Editing a nanobody against a bacterial CoA-binding domain-containing protein

Target, a CoA-binding domain-containing protein: MAESQDYEPMLEMQVVAVVGCSPDPAKPSCRVASYLMEAGYRVIPVNPKFEEILGERCYPDLRAIPEPVEVVDIFRKADQVLGVVQEAIAIKAKGVWIQDGIQAPEAARLAREHGLKVVVDDCIMRQHLSRFGR

Starting nanobody, numbered sequentially rather than by an antibody scheme: QVQLQESGGGLVQPGGSLRLSCAASGFSISSYMMNWVRQAPEKGLEWVSAIFSIGDFLYYKDSVKGRFTVSRDNAKNTLYLQMNSLKPEDAAQYYCAKLERKKPLVATYRGQGTQVTVSS

Structure prediction before any mutation:
């Protein structure tokens, strides 16, 4: 696969919506959201099941967020990612980050066609940590 | 002034244990994500383990998971790394590091380090 991953541009953004964020410490989305908060990002949890996660107001979907979003970090089943990317485009997000183990080539292509930065099948926390202490 | 002082390194046999300490001053370790990183000769800096200030989550590099335990004592303002089942590949200069709440990457403060040597 010759598609490039837009790590650096997205790691330098500030406002991250975590779609599929969980309050359960055993879930990867909880740990990643916590990490991003530790690292100084503005984190907005998105999950229709909750009103608050990790001390932050949680929204049911991206369209409900009352502020600009830069990165949409996606923890959803592969067949749900396209719908999230369509919402990310509609709210004029600057990039989408499709997390580890999620293969969504059509969603990634759509995001790139609309000028968004894209990372697929990688962890934002791991990539941020890999630049630690440079 | 922020200061970090690592200690507890030494020479151990494979399978042995060491407990590293990191005494912090100038800030409260409970308010920041605190990390252990290491550097072997002729290699880059490698992240090893962290304890989060939010939620007190513990996180480990896969190669040390189950063998190393990070902890802290807020009253002593001290971070610890308990290292069990040590292997030759764990030999390195170990540093504790405070993650700065900065968005671009990698502004960290670290101490002088403590040497861990693993030999038969």

All structures and binding outcomes here are computed by a model, and none is measured.

1. What do K103G and V106A do in the nanobody's CDR3? Prediction: Computed binding hardly moves, so the starting design remains the current lead. Lys103 and Val106 only graze target Ala39 and Arg134, respectively, and their smaller replacements are just as peripheral. Binder Pro104 gains contact with target Glu12, while binder Leu105 leaves target Arg131.

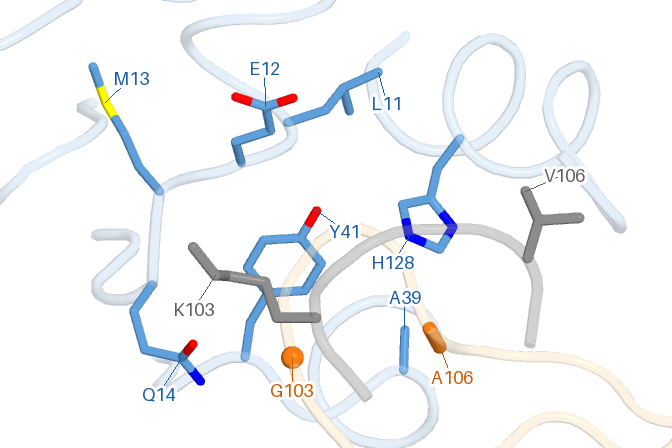
K103G and V106A near target Glu12, Gln14, Ala39 and His128, with old side chains gray, new ones orange and target residues blue. Only one of the repeated predictions is pictured each time, with dashes for its possible hydrogen bonds; the text goes by what most predictions agree on, which may be fewer bonds.

2. How does F57P in CDR2 fare? Prediction: The mutant is far less likely to bind, by the model, and is dropped. Phe57 lies against target Pro25, Cys30 and Ser34, but with proline the model cannot place the nanobody reliably. Losing the broad ring, constraining the backbone, or both may be responsible.

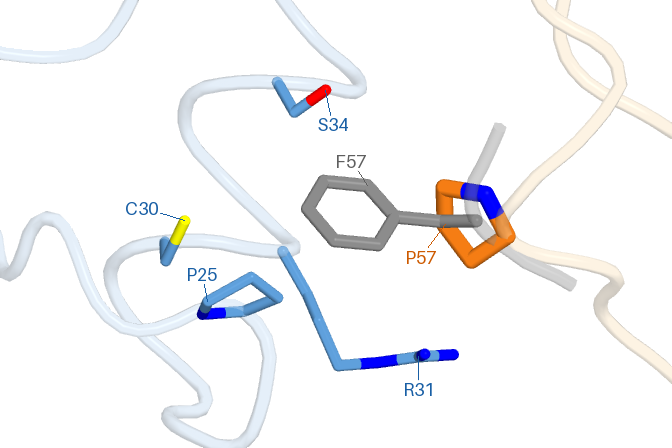
F57P beside target Pro25, Cys30, Arg31 and Ser34.

3. What happens with N35I in CDR1 plus R101K and L105S in CDR3? Prediction: The edits are tolerated, and the current lead stays. Ile35 meets target Phe132 as asparagine does. Ser105 gives up leucine's contacts with target Leu11, His128 and Arg131. New contacts may compensate: binder Lys101 rests on target Gly40, binder Lys102 forms a backbone hydrogen bond with target Ala39, and binder Lys103 makes a salt bridge to target Glu12.

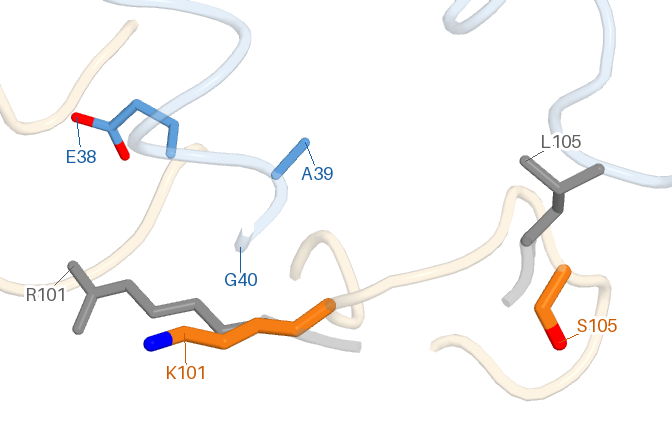
L105S and R101K with target Glu38, Ala39 and Gly40, the old binder overlaid on the new pose.

4. Does Y59L in CDR2 change anything? Prediction: Expected affinity is about the same, and the edit is not kept. Tyr59 spans target Arg31, Met125 and Leu129, whereas leucine reaches only Met125. The ring's extra reach seems dispensable in this design.

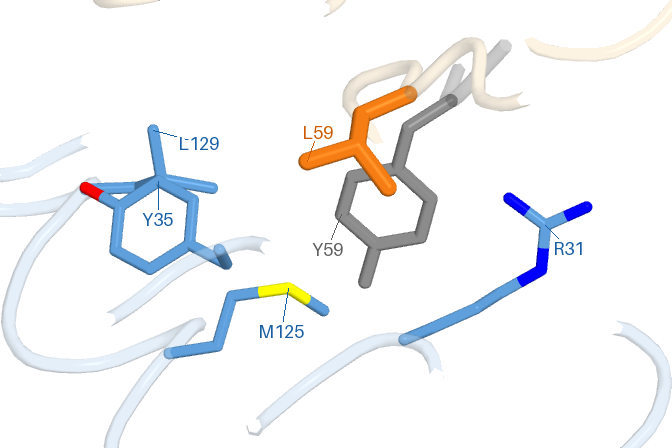
Y59L with target Arg31, Tyr35, Met125 and Leu129.

5. What about M33R in CDR1 with V106A? Prediction: Computed binding goes down sharply, and the mutant is discarded. Met33 sits against target Tyr35 and Glu38, and its backbone hydrogen-bonds to the latter. The mutant has no dependable bound structure. Since V106A is tolerated in mutant 1, suspicion falls on arginine, whose charged tip may fit poorly despite the nearby glutamate.

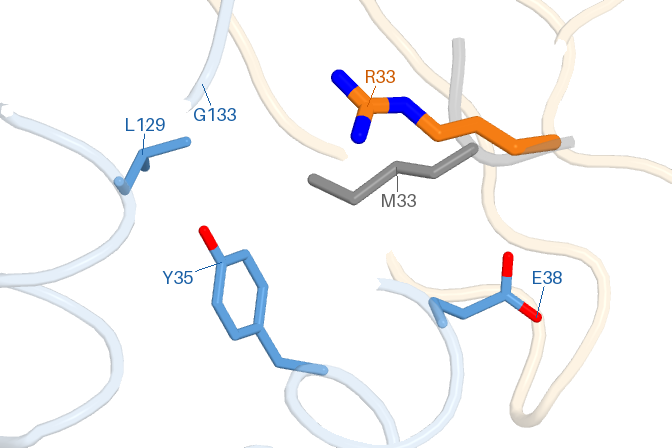
M33R near target Tyr35, Glu38, Leu129 and Gly133.

6. What follows from N35D with the CDR2 edit L58G? Prediction: The pair is very damaging in the model and is set aside. Asn35 touches target Phe132, Leu58 has no consistent partner, and the mutant's placement is uncertain. A charge against the aromatic ring could be costly, or glycine could loosen CDR2.

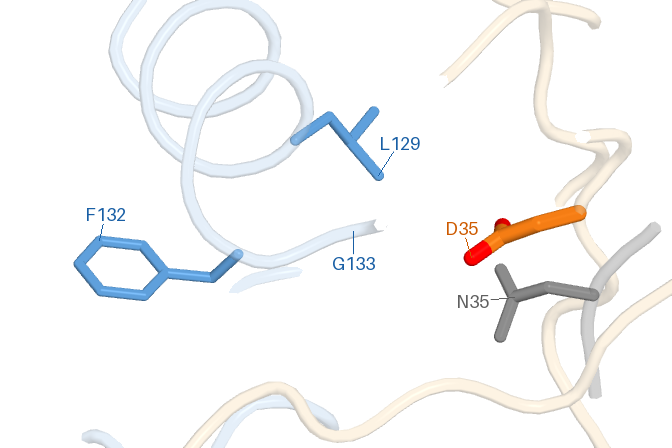
N35D near target Leu129, Phe132 and Gly133.

7. What is the effect of F52L in CDR2? Prediction: It is expected to enhance affinity, and this mutant becomes the current lead. Leucine keeps the contacts with target Ser34, Tyr35 and Glu38 but not Met125. Hydrogen bonds appear from the binder's Leu58 backbone to target Arg31, and from binder Tyr59 to that arginine's backbone. A smaller side chain may let CDR2 settle better against the helix.

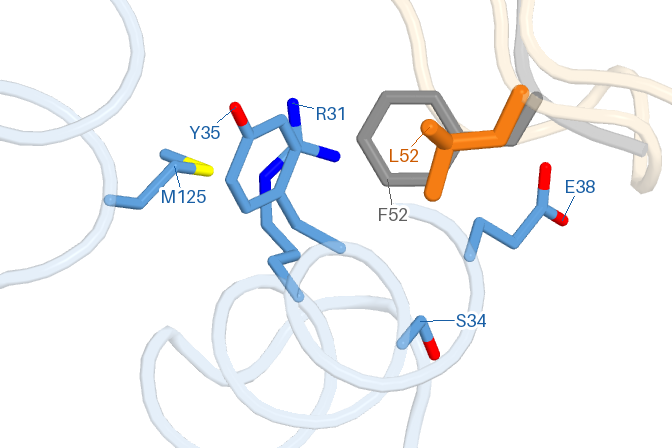
F52L among target Arg31, Ser34, Tyr35, Glu38 and Met125.

8. How do N35L, F57Q and the CDR3 edit A107Q work together? Prediction: Computed binding goes up, and all three enter the current lead. Leu35 offers target Phe132 a nonpolar partner in place of an amide. Gln57 trades the ring's contacts with target Pro25, Cys30, Arg31 and Ser34 for a hydrogen bond to Arg31. Binder position 107 has no lasting contact before or after. No single edit can take the credit.

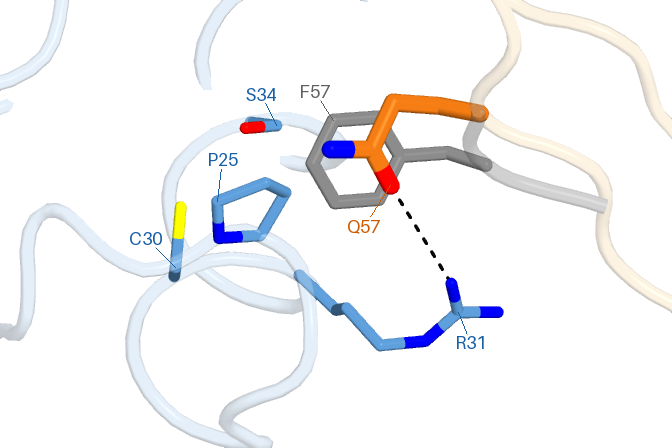
F57Q beside target Pro25, Cys30, Arg31 and Ser34.

9. What do L52N and V106L bring? Prediction: There is no clear gain or loss, so neither is kept. Asn52 retains target Glu38 but loses Ser34, and binder Ile54 lets go of that glutamate. Leu106 rests against target Gly133 and Arg134, where valine only skims His128 and Phe132. These effects may cancel.

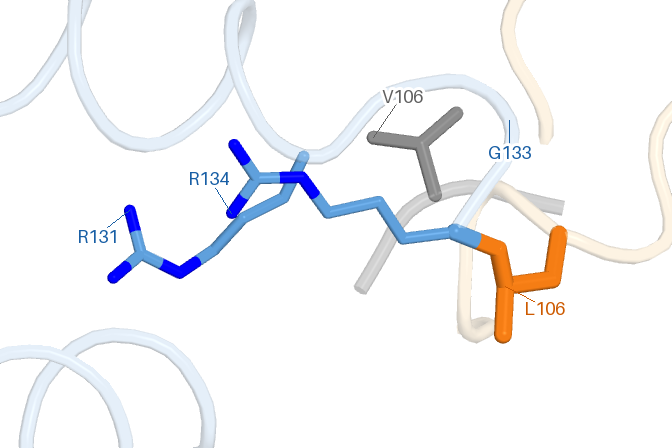
V106L with target Arg131, Gly133 and Arg134, the old binder overlaid on the new pose.

10. How does the current lead respond to M33R, R101K and V106A? Prediction: A large predicted loss rules the mutant out. The model finds no convincing complex to replace the one in which Met33 meets target Tyr35 and Glu38. Arg101 and Val106 make only glancing contacts, and their edits appear in tolerated mutants, so Arg33 is again the likeliest cause.

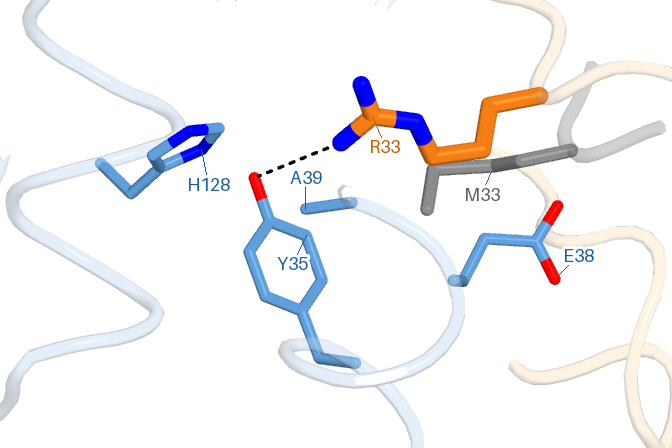
M33R near target Tyr35, Glu38, Ala39 and His128.

11. What does M33Y do alone? Prediction: It is expected to reduce affinity greatly and is rejected. No trustworthy bound arrangement emerges, and this time binder position 33 is isolated. A rigid ring with a polar tip probably cannot follow target Tyr35 and Glu38 as flexible methionine does.

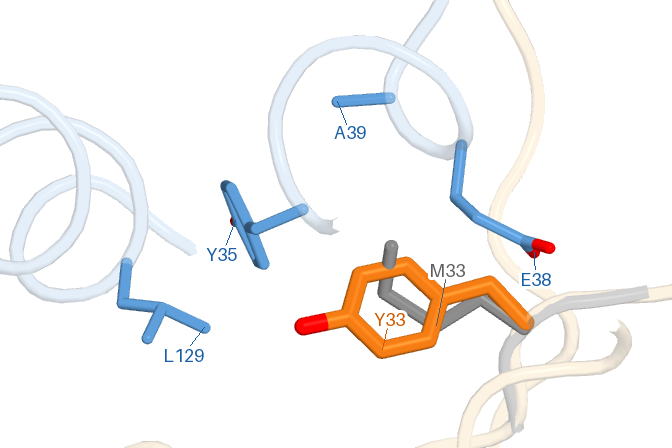
M33Y overlaid on the earlier design's pose, with target Tyr35, Glu38, Ala39 and Leu129.

12. What comes of M33F, Q57L and the CDR3 edit T108M? Prediction: Computed binding goes down, and the current lead stands. Phe33 still meets target Tyr35 and Glu38, and Met108, like threonine, touches target Phe132. Leu57, however, cannot make glutamine's hydrogen bond to target Arg31 and only brushes that patch. Binder Ile54 also loses its backbone bond to target Glu38. Either loss could contribute.

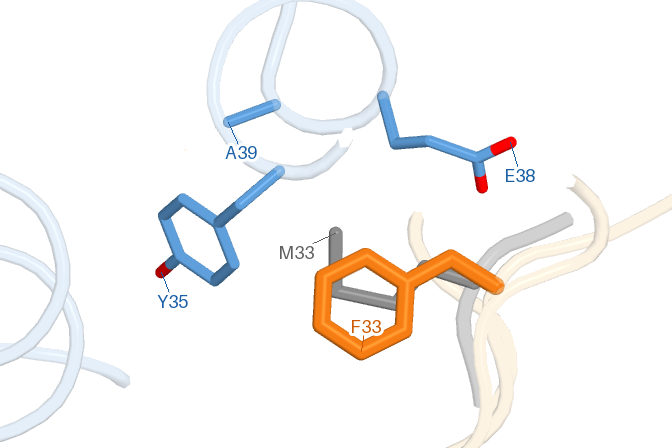
M33F with target Tyr35, Glu38 and Ala39.

13. Do K103G and T108L shift the result? Prediction: The mutant is about as likely to bind, by the model, and is not adopted. Glycine forfeits lysine's hydrogen bond to the target's Glu12 backbone and its contact with Gln14. Leu108 takes threonine's place against target Phe132. Either the lysine contacts matter little or leucine offsets their loss.

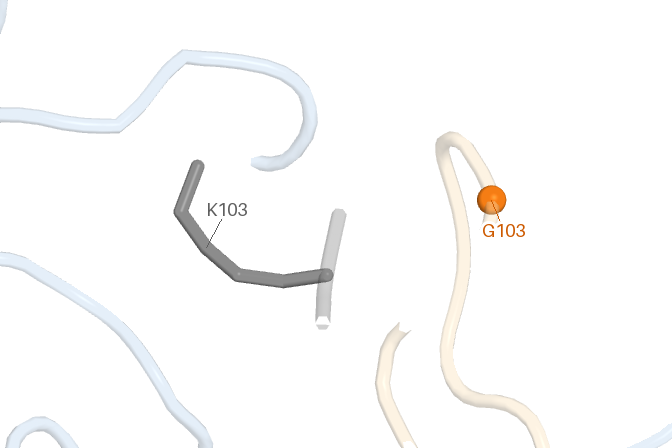
K103G, the old binder overlaid on the new pose, with no target residue close enough to draw.

14. What if CDR3 carries E100N, R101K and K103G? Prediction: Computed binding holds level, leaving the current lead in place. Position 100 has no regular partner either way, and Lys101 lacks arginine's faint contacts with target Glu38, Ala39 and Gly40. Gly103 again gives up target Glu12 and Gln14, suggesting that these charged binder side chains add little.

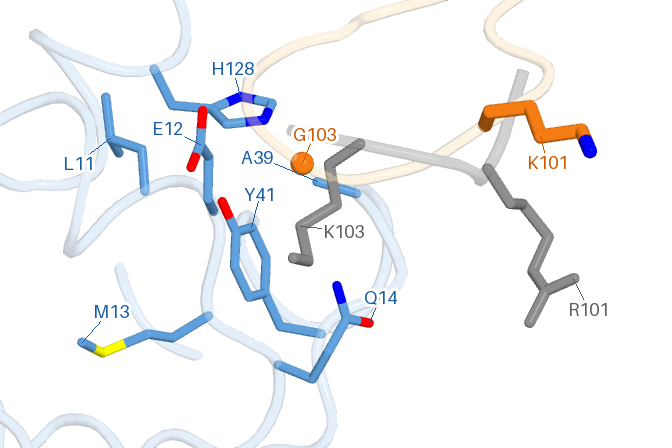
K103G and R101K near target Glu12, Gln14, Ala39 and His128.

15. How do Y32A and L35W in CDR1 fare with T108Q? Prediction: They are expected to reduce affinity severely and are dropped. Position 32 stays marginal to target Glu38. Trp35 reaches beyond target Phe132 to Tyr35 and Leu129, while Gln108 now only grazes Phe132. Binder Leu58 and Tyr59 lose their hydrogen bonds with target Arg31. Bulky tryptophan may pry CDR2 away, though the other edits could share the blame.

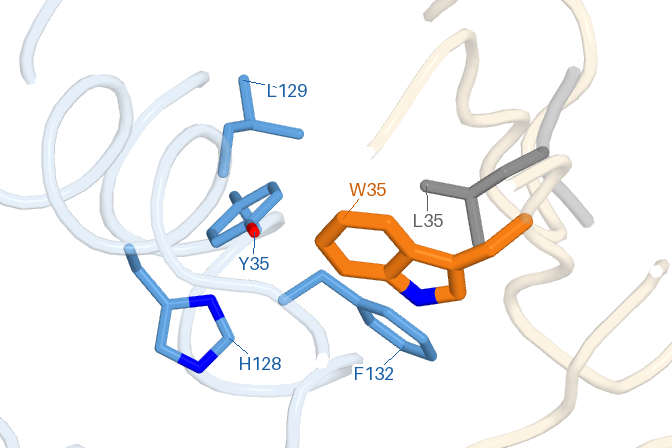
L35W among target Tyr35, His128, Leu129 and Phe132.

16. What results from Q57D, K103V and V106S? Prediction: The model makes this mutant far less likely to bind, and it goes no further. The edits replace hydrogen-bond partners of target Arg31 and Glu12, along with a peripheral valine. Aspartate might seem a match for that arginine, but no reliable complex forms, so the contacts leave the result unexplained.

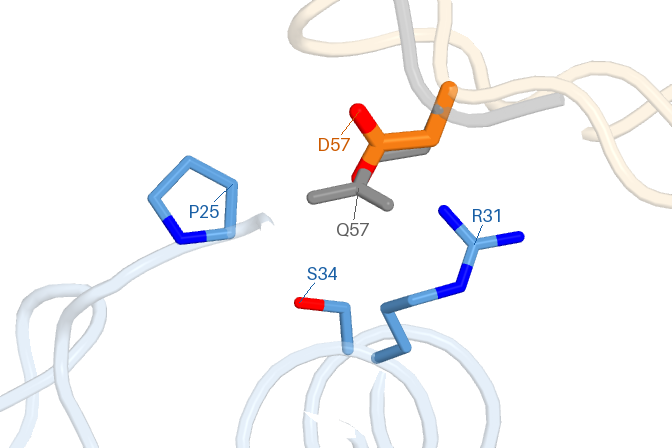
Q57D overlaid on the earlier design's pose, with target Pro25, Arg31 and Ser34.

17. What about M33I with the CDR2 edit S53Y? Prediction: The result is a predicted loss, and neither is kept. Ile33 retains target Tyr35 and Glu38 and adds Ala39. Tyr53 preserves the binder's backbone bond to target Glu38, but serine's side-chain bond gives way to one with the glutamate's backbone. That swap, or isoleucine's branched shape, may outweigh the added contacts.

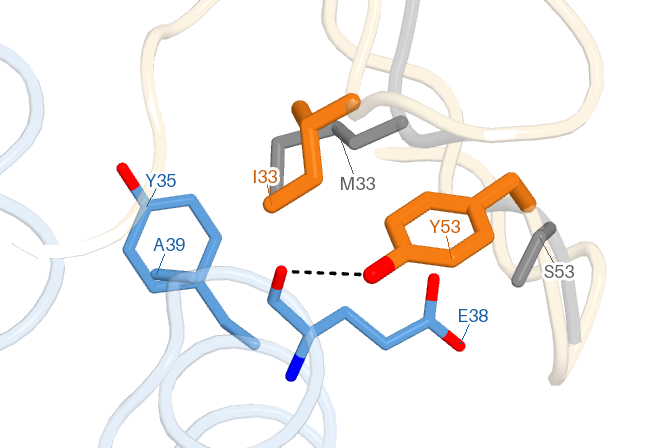
M33I and S53Y with target Tyr35, Glu38 and Ala39.

18. What do Q57F and T108L do together? Prediction: The pair is advantageous in the model and is carried forward. Phe57 exchanges the hydrogen bond to target Arg31 for broad contact with Pro25, Cys30, Arg31 and Ser34. Leu108 gives target Phe132 a more hydrophobic neighbor, and binder Tyr59 gains target Tyr35. The level result with T108L in mutant 13 points toward Phe57, but neither edit is tested alone.

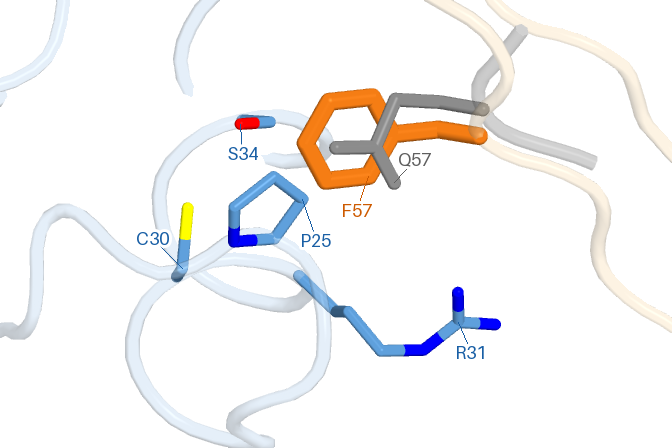
Q57F beside target Pro25, Cys30, Arg31 and Ser34.

Mutant 18 is the best design overall and is far more likely to bind than the start, by the model. It carries N35L, F52L, A107Q and T108L, with the original Phe57 restored.

Final sequence: QVQLQESGGGLVQPGGSLRLSCAASGFSISSYMMLWVRQAPEKGLEWVSAILSIGDFLYYKDSVKGRFTVSRDNAKNTLYLQMNSLKPEDAAQYYCAKLERKKPLVQLYRGQGTQVTVSS

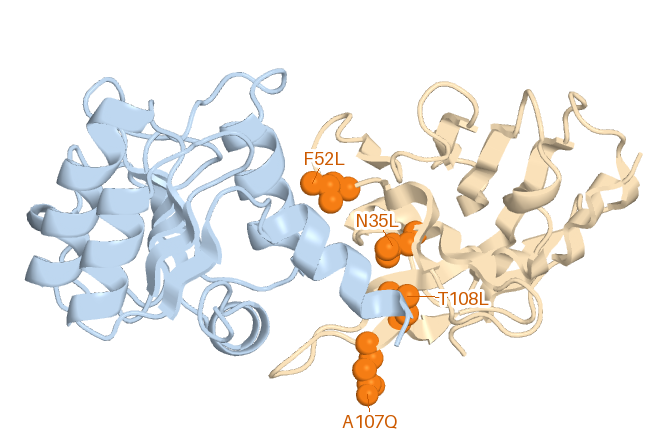
The final complex, target pale blue and binder pale orange, with side chains that differ from the start as orange spheres.

The predictions favor a binder that grips the target helix around Arg31, Ser34, Tyr35 and Glu38. On the binder, that means flexible methionine at 33, leucine rather than phenylalanine at 52, and probably phenylalanine at 57. Hydrogen bonds complete the fit, from binder Ser53 and Ile54 to target Glu38, and from binder Leu58 and Tyr59 to target Arg31.

They also favor medium-sized nonpolar side chains around target Phe132, supplied by binder Leu35, Leu99, Val106 and Leu108. Binder positions 100, 101 and 103 appear more forgiving.

The clearest things to avoid in the binder are tyrosine at 33 and proline at 57, each a large predicted loss alone. Combined edits also warn, less directly, against arginine, phenylalanine or isoleucine at 33, aspartate or tryptophan at 35, tyrosine at 53 and aspartate at 57.